# Mutating a nanobody against a DUF1232 protein

The target was a DUF1232 domain-containing protein from a Myxococcales bacterium.

Target sequence: MALSQHASELFDSLCKDFEPVHLIHLKDEMRAQLDNFREAANEHEMLPIDLAQELHDKLNVLFRQMGTYSPEQQRLVVGAARYFVSEQDEYPDTETILGLDDDVSVFNHVVALLGRDDLRMHY

Starting nanobody, numbered sequentially along its chain: QVQLVESGGGLVQAGGSLRLSCAASGFTVSGSSAWWYRQAPGKEREWVAAIYGEDGFLWYADSVKGRFTISRDNAKNTVYLQMNSLKPEDTAVYYCNVNVDITPSEDEDYWGQGTQVTVSA

The two are predicted to dock like this:
């Protein structure tokens, strides 16, 4: 559940107001990021593509249910999605191959704050 | 075979009302997100209203808040924009967009052709 200082600071900077039209753009960016992981997985069979797929799909669940959250909670959902897409997917060959650890930690942090422990991810 | 068709536009006096319809065929609007945009001559396209997600969360641009109402009729597979207290600055082509989740990993955007609304002084 605990975030690293870097992850916490980046996530906090991404939990800002948004225009409603940006949700559609952000969904497109989330799919593009998943596609980037899929392409990278073709080169590296050990990449955790199932984890990236699960994260993308669960973020999309939160997006479909955006109306159930308060404005503050909506900013948290958007922040988690922005975190997922904001790391450039031009991964180095080593440490960033598994660079989803922070993304999953941010997602788990958000779903805990939303009371959505049913969506919690394991990694 | 997949279509999204707007209708209901026309010429109306300031202070009047119009109801735009956005009828879908080949897919369902139930649970989808739908948006109304407009584009006036010489201006960029802008969103004006949205009904978002499974719960039908509603957003409105400040310029139309209190005057326009978006709704979704799942039985008729149609999205509506009720426009009241129309002003000349509401003159534009109005476009409907519906975003449909196909799978958890895939979605599709559908756009209509637009319907002209002209509000005379």
């Amino acid at each position: 559940m605990a975030l690293s200082q870097h992850a916490s600071e980046l996530f906090d900077s991404l939990c800002k107001d948004f225009e409603p039209v940006h949700l559609i753009h952000l969904k497109d960016e989330m799919r593009a990021q998943l596609d980037n992981f899929r392409e990278a997985a073709n080169e590296h069979e050990m990449l955790p593509i199932d984890l990236a797929q699960e994260l993308h799909d669960k973020l999309n669940v939160l997006f479909r249910q955006m109306g159930t959250y308060s404005p503050e909670q909506q900013r948290l959902v958007v922040g988690a999605a922005r975190y997922f897409v904001s790391e450039q997917d031009e991964y180095p060959d080593t440490e960033t191959i598994l660079g989803l650890d922070d993304d999953v930690s941010v997602f788990n942090h958000v779903v805990a704050l939303l009371g959505r422990d049913d969506l919690r991810m394991h990694y | 075979q997949v279509q999204l068709v707007e209708s209901g536009g026309g010429l109306v006096q300031a202070g009047g009302s119009l109801r735009l319809s956005c009828a879908a065929s080949g897919f369902t609007v139930s649970g989808s997100s739908a948006w109304w945009y407009r584009q006036a001559p010489g201006k960029e396209r802008e969103w004006v209203a949205a009904i978002y997600g499974e719960d039908g969360f509603l957003w409105y641009a400040d310029s139309v808040k209190g005057r326009f109402t978006i709704s979704r009729d799942n039985a008729k597979n149609t999205v509506y924009l009720q426009m009241n207290s129309l002003k000349p600055e509401d003159t534009a082509v109005y476009y409907c967009n519906v975003n449909v989740d196909i799978t958890p990993s895939e979605d599709e955007d559908y756009w209509g052709q637009g319907t002209q609304v002209t509000v005379s002084a």

All structures and binding outcomes here were computed, and none was measured.

## Step 1: Y52S, S105G and D109R

In the binder's CDR2, Y52 lay against target L23 and M66. In CDR3, S105 hydrogen-bonded to target Q53 and D57, while D109 had no regular partner. Carrying Y52S, S105G and D109R, the binder was predicted to bind worse than the starting design, which was kept.

The variant could not be placed reliably. Losing an aromatic ring and a hydroxyl contact may have hurt, but this step could not separate the mutations.

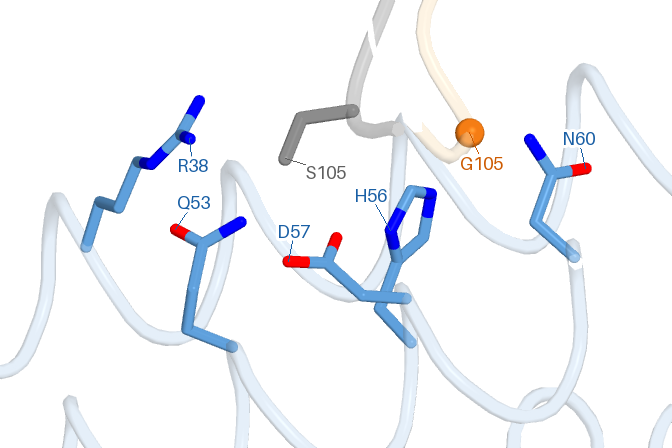
S105G, with the variant laid onto the earlier pose near target Q53 and D57, showing the old side chain in gray, the new in orange and target residues in blue. Each close-up shows one of several predicted models, with close polar atoms joined by dashes; the text goes by what most predictions agree on, which may be fewer bonds.

## Step 2: F57Q

The binder's F57, in CDR2, rested on target G67. With F57Q, the binder was expected to bind more avidly, and it became the best design so far.

Q57 still touched G67, so the contacts did not explain the gain. Glycine offers a ring little to bury itself against, and a polar amide may have suited the spot better.

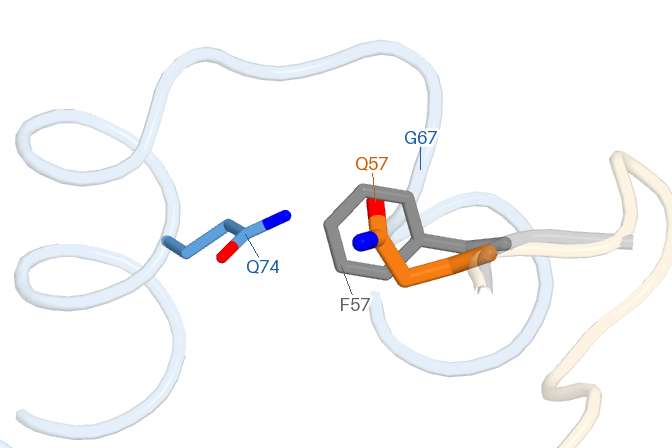
F57Q beside target G67 and Q74.

## Step 3: S105D

Binder S105 now hydrogen-bonded to target Q53. The predicted grip of the S105D variant loosened, and serine stayed.

D105 kept the Q53 bond, formed a salt bridge with target R38 and made a backbone hydrogen bond with target R31. However, it put a negative charge near target D57. Binder D101 also stopped resting against target R64, and binder P104 lost its backbone bond to target N60. Repulsion and a disturbed loop probably outweighed the new bonds.

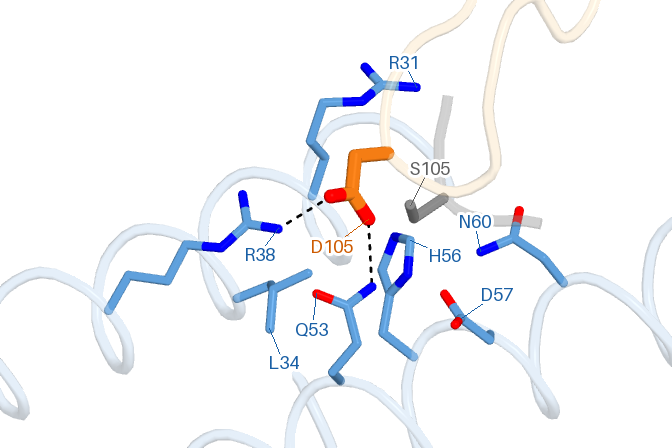
S105D among target R31, R38, Q53 and D57.

## Step 4: E54L, Q57Y and S105G

Binder E54, in CDR2, lay against target R64 and held it through a salt bridge and a backbone hydrogen bond. Q57 touched target G67, and S105 bonded to target Q53. Bearing E54L, Q57Y and S105G, the binder was predicted to bind much less strongly than the best design so far, and all were dropped.

No dependable pose emerged. Leucine cannot form a salt bridge and glycine has no hydroxyl, though any of the mutations could have been responsible.

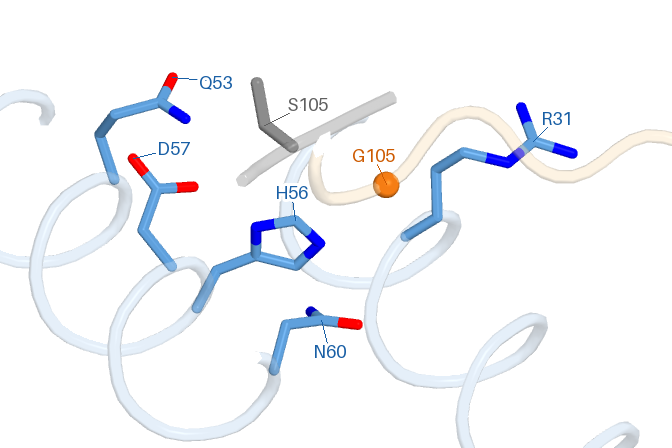
S105G near target Q53, H56 and D57.

## Step 5: E54D, S105R and D109R

Binder E54 still engaged target R64, S105 bonded to target Q53, and D109 lacked a consistent contact. Together, E54D, S105R and D109R raised the predicted affinity, giving a new best design so far.

D54 preserved the interactions with R64. R105 lay along target Q53 and H56, formed a salt bridge with target D57 and bonded through its backbone to target R31. R109 paired with target D28. The arginines came near like charges, target R38 and R31 respectively. Binder D107 settled against R31 but lost its bridge to target K27, and binder P104 lost its bond to target N60. Pairing with the target's acids plausibly helped, but no mutation could be credited alone.

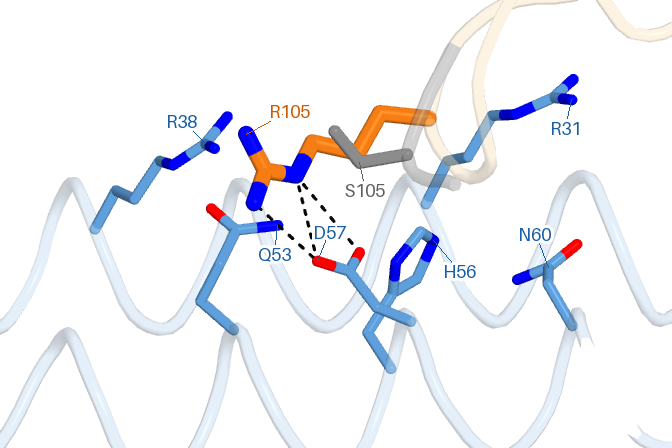
S105R among target R31, R38, Q53, H56 and D57.

## Step 6: Q57E

By now, binder Q57 both touched target G67 and hydrogen-bonded to target Q74. Carrying Q57E, the binder was predicted to bind far worse than the best design so far, so glutamine remained.

Its position on the target became uncertain. Glutamate has nearly glutamine's shape, which suggested that the added charge or the missing hydrogen-bond donor was the problem.

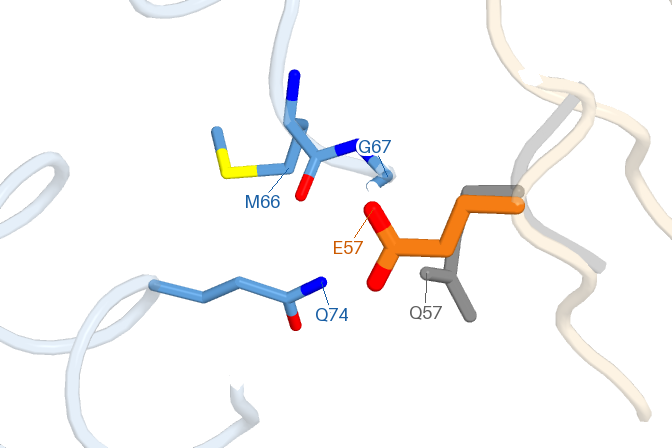
Q57E, laid onto the earlier pose, near target M66, G67 and Q74.

## Step 7: Q57L

Q57L replaced the same binder glutamine, with its contacts to target G67 and Q74, with a hydrophobic side chain. This binder was expected to bind much less avidly and was set aside.

Again there was no trustworthy pose. Leucine is neutral but cannot hydrogen-bond through its side chain, so avoiding charge was apparently not enough.

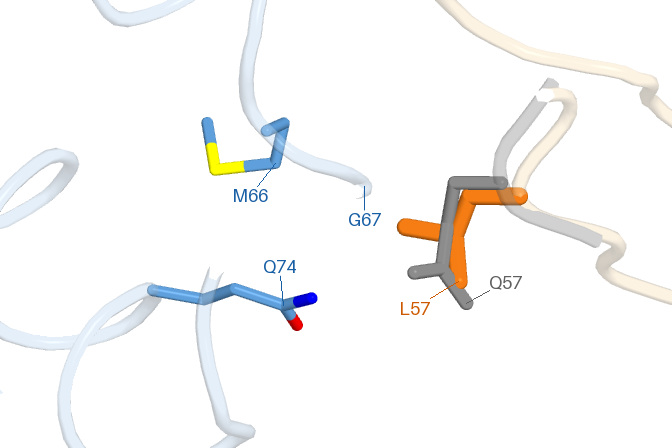
Q57L near target M66, G67 and Q74.

## Step 8: W35E

The binder's W35, in CDR1, covered target P20, V21 and I24. The modelled grip of the W35E variant loosened sharply, and tryptophan was retained.

The variant found no convincing placement. A carboxylate is costly to bury and probably could not replace a broad ring on this hydrophobic helical patch.

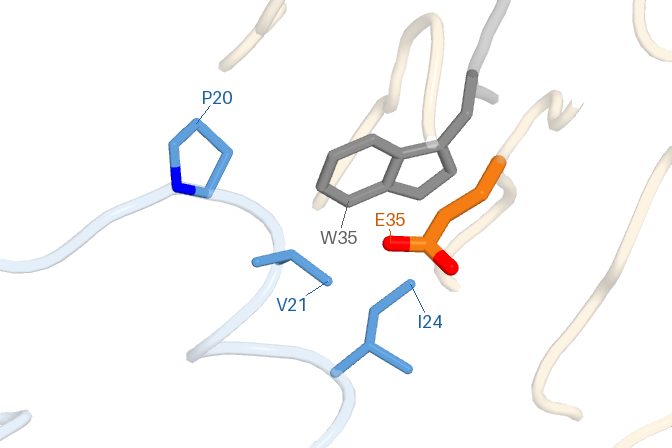
W35E facing target P20, V21 and I24.

## Step 9: D107S

Binder D107, in CDR3, sat against target R31 and formed a salt bridge with it. Bearing D107S, the binder was predicted to bind far less strongly, and the mutation was discarded.

The pose was unresolved. Serine removed the negative charge, which may have both anchored the loop and offset the repulsion between R31 and binder R109.

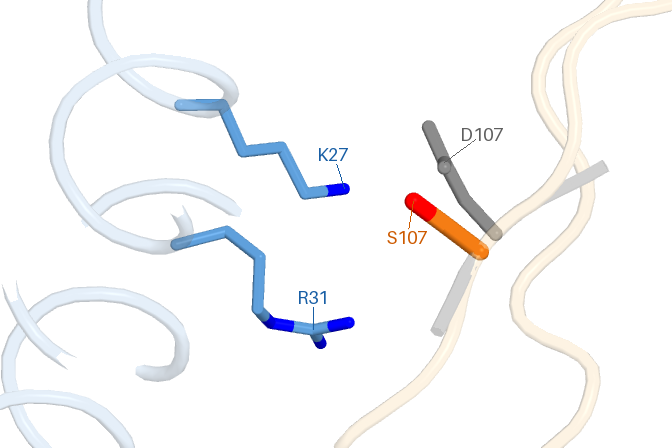
D107S near target K27 and R31.

## Step 10: W35M, R105W and E106D

Binder W35 covered target P20, V21 and I24. R105 engaged target R31, Q53, H56 and D57, close to R38, while binder E106 only grazed R31. Combining W35M, R105W and E106D greatly lowered the predicted affinity, and none was kept.

With no reliable complex to inspect, the cause stayed open. Methionine offers less surface than tryptophan, and W105 could not form a salt bridge with D57.

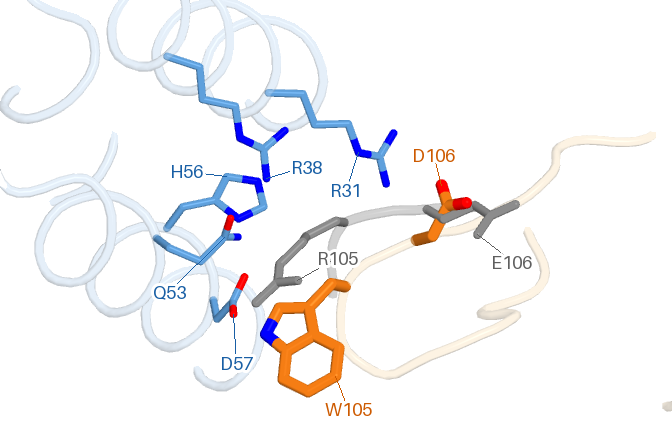
R105W and E106D, laid onto the earlier pose, near target R31, R38, H56 and D57.

## Step 11: Y52S

Y52S, now tested alone, removed the binder ring that lay against target L23 and M66. Carrying it, the binder was predicted to bind far worse than the best design so far, so tyrosine stayed.

The variant could not be positioned with confidence. Serine was probably too small and polar to cover those hydrophobic residues, which might also have accounted for step 1.

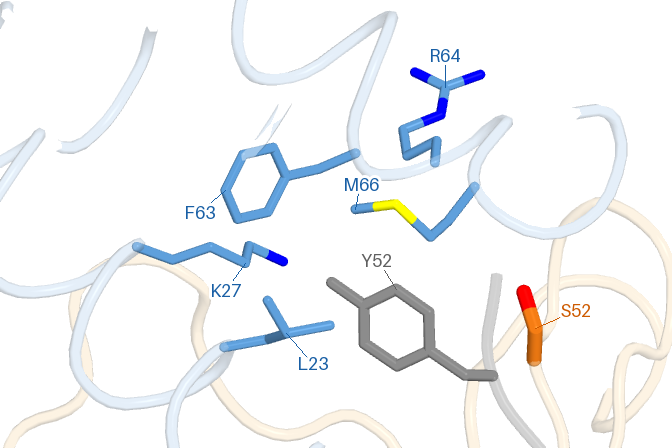
Y52S, laid onto the earlier pose, near target L23, F63 and M66.

## Step 12: Q57H, P104R and R105L

Binder Q57 contacted target G67 and Q74. P104 rested on target D57, and R105 bridged to that acid while contacting target R31, Q53 and H56. With Q57H, P104R and R105L, the binder was expected to bind far less avidly and was not carried forward.

H57 kept only G67, R104 took over the bridge to D57, and L105 kept only the backbone bond to R31. Binder D107 switched from R31 to target K27, binder W59 left target F18, and Y52 gained a bond to the backbone of target F63. The new bonds apparently did not repay these scattered losses.

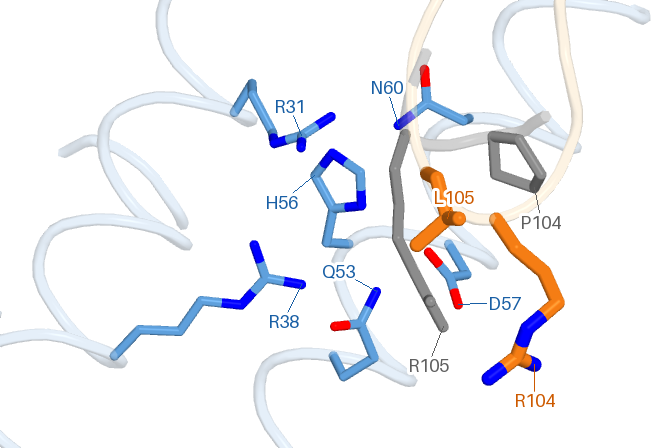
R105L and P104R near target R31, H56, D57 and N60.

## Step 13: D54N, D55A and R109L

Binder D54 held target R64. Its neighbor D55 touched target G67 and T68, hydrogen-bonding to the T68 backbone, and binder R109 paired with target D28. With D54N, D55A and R109L, the predicted grip loosened greatly, and the best design so far stood.

The binder adopted a different pose. N54 bonded backbone to backbone with G67, while A55 and L109 had no lasting contacts. Removing these charged anchors together may have let it shift.

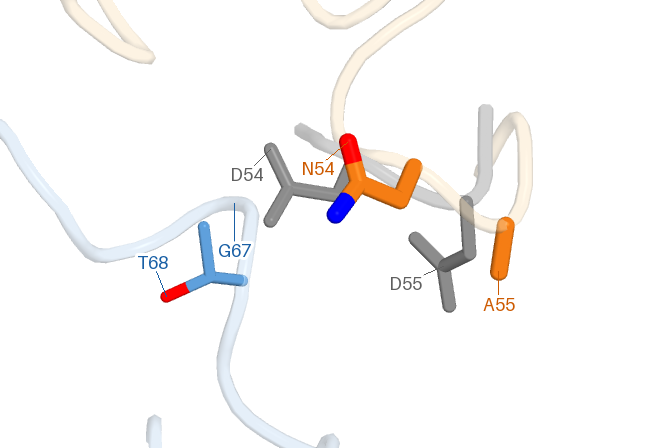
D55A and D54N near target G67 and T68, with the old binder laid onto the new pose.

## Step 14: D55H

Binder D55 lay against target G67 and T68 and bonded to the latter's backbone. Bearing D55H, the binder was predicted to bind more strongly and became the best design so far.

H55 gave up that hydrogen bond but kept both contacts and also reached target Q65. Its ring probably covered this stretch of helix more fully.

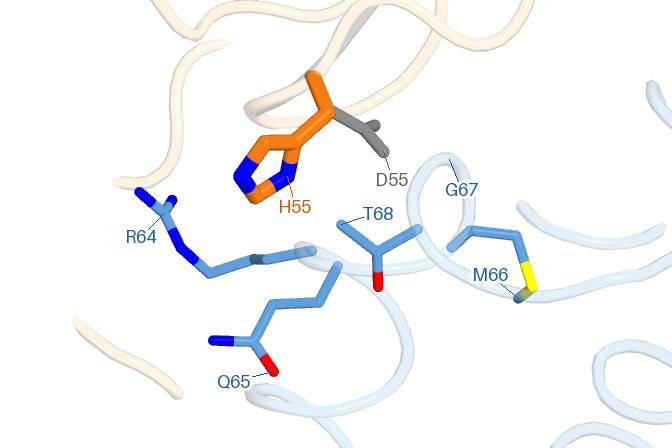
D55H along target Q65, G67 and T68.

## Step 15: Q57L

Q57L was tested again, now alongside H55, with binder Q57 still touching target G67 and bonding to target Q74. The mutation lowered the predicted affinity steeply and was dropped.

This time a pose was available. L57 touched target M66 and G67 but lost Q74. Binder W59 lost M66, and binder R105 lost its backbone bond to target R31. Leucine seemed to have traded away a useful hydrogen bond for a contact that W59 already supplied.

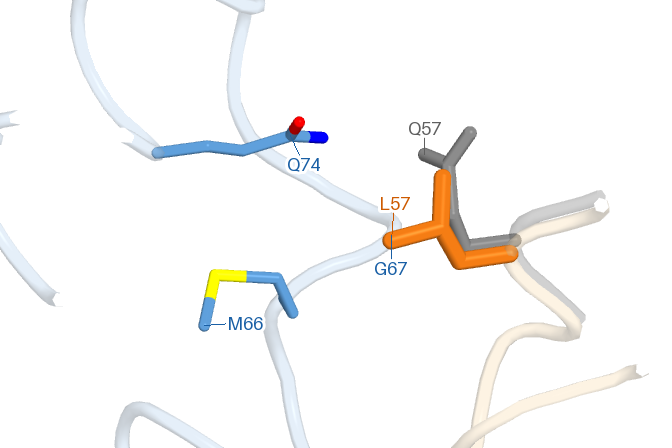
Q57L beside target M66, G67 and Q74.

## Step 16: N99Y

Binder N99, in CDR3, only brushed target I24. Carrying N99Y, the binder was predicted to bind far worse than the best design so far, and asparagine stayed.

Y99 lay against target K27, and binder R105 against target D57. However, binder H55, W59 and D107 no longer nestled against target Q65, M66 and R31, respectively. The bulky ring may have nudged the interface out of alignment.

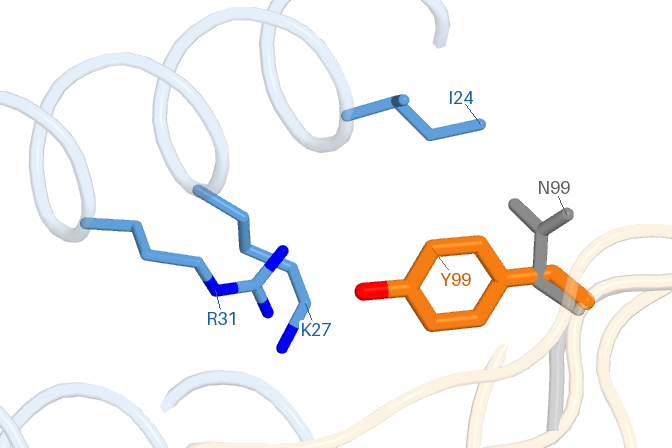
N99Y near target I24, K27 and R31.

## Step 17: H55S

Binder H55 spanned target Q65, G67 and T68. With H55S, the binder was expected to bind much less avidly, so histidine was kept.

S55 reached only G67, and neighboring D54 lost its whole hold on target R64. New contacts from binder Y52, R105 and D107 to target F63, D57 and K27, respectively, did not compensate. A larger residue at 55 may have helped keep CDR2 seated.

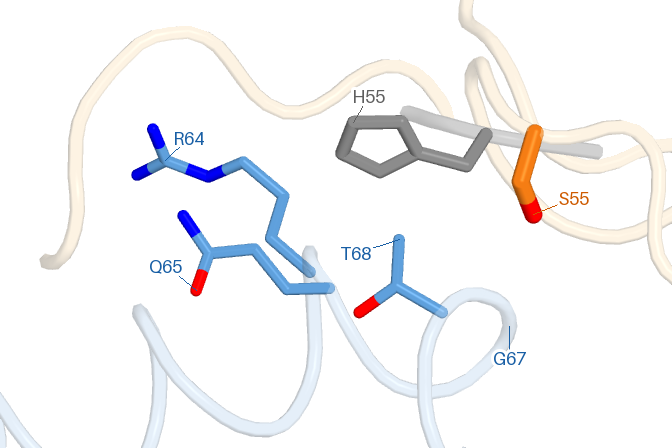
H55S near target R64, Q65, G67 and T68.

## The resulting design

The best design overall came from step 14 and carried E54D, D55H, F57Q, S105R and D109R. It was predicted to bind far better than the start, with moderate confidence in the modelled interface.

Final sequence: QVQLVESGGGLVQAGGSLRLSCAASGFTVSGSSAWWYRQAPGKEREWVAAIYGDHGQLWYADSVKGRFTISRDNAKNTVYLQMNSLKPEDTAVYYCNVNVDITPREDERYWGQGTQVTVSA

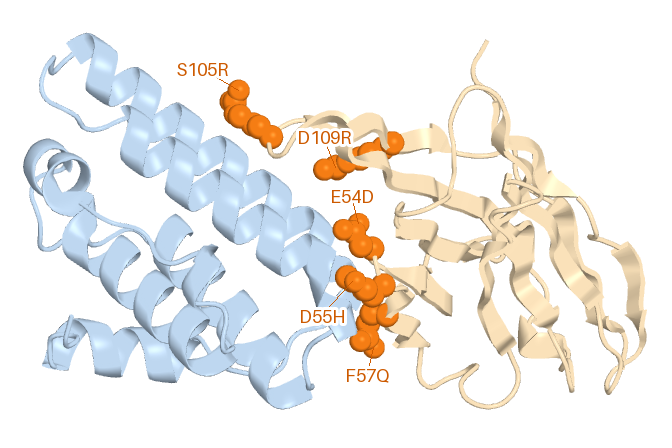
The final complex, with the target in pale blue, the binder in pale orange and side chains that differ from the start as orange spheres.

## What this target wants from a binder

The predictions favored large aromatics over the target's hydrophobic surface. Binder W35 and W47 covered target P20 and V21, with W35 also reaching I24, while binder Y52 and W59 covered target L23 and M66. W47 and W59 were never mutated, so their case rested on contacts alone.

In CDR2, the predictions favored an acid at 54 facing target R64, histidine at 55 along target Q65, G67 and T68, and a neutral glutamine at 57 within reach of target Q74.

In CDR3, they favored complementary charges: binder D107 with target R31, the unmutated binder D101 with target K27 and R64, and binder R109 with target D28. Binder R105 bridged to target D57 when introduced, but in the final model it lay against target L34 and H56, so its length may have mattered as well as its charge. D54, R105 and R109 arrived together, leaving their separate contributions unknown.

The predictions argued against charge at binder position 35, serine at 52, 55 or 107, glutamate or leucine at 57, a bulky ring at 99 and an acid at 105. A new contact was often poor compensation when established ones elsewhere were lost.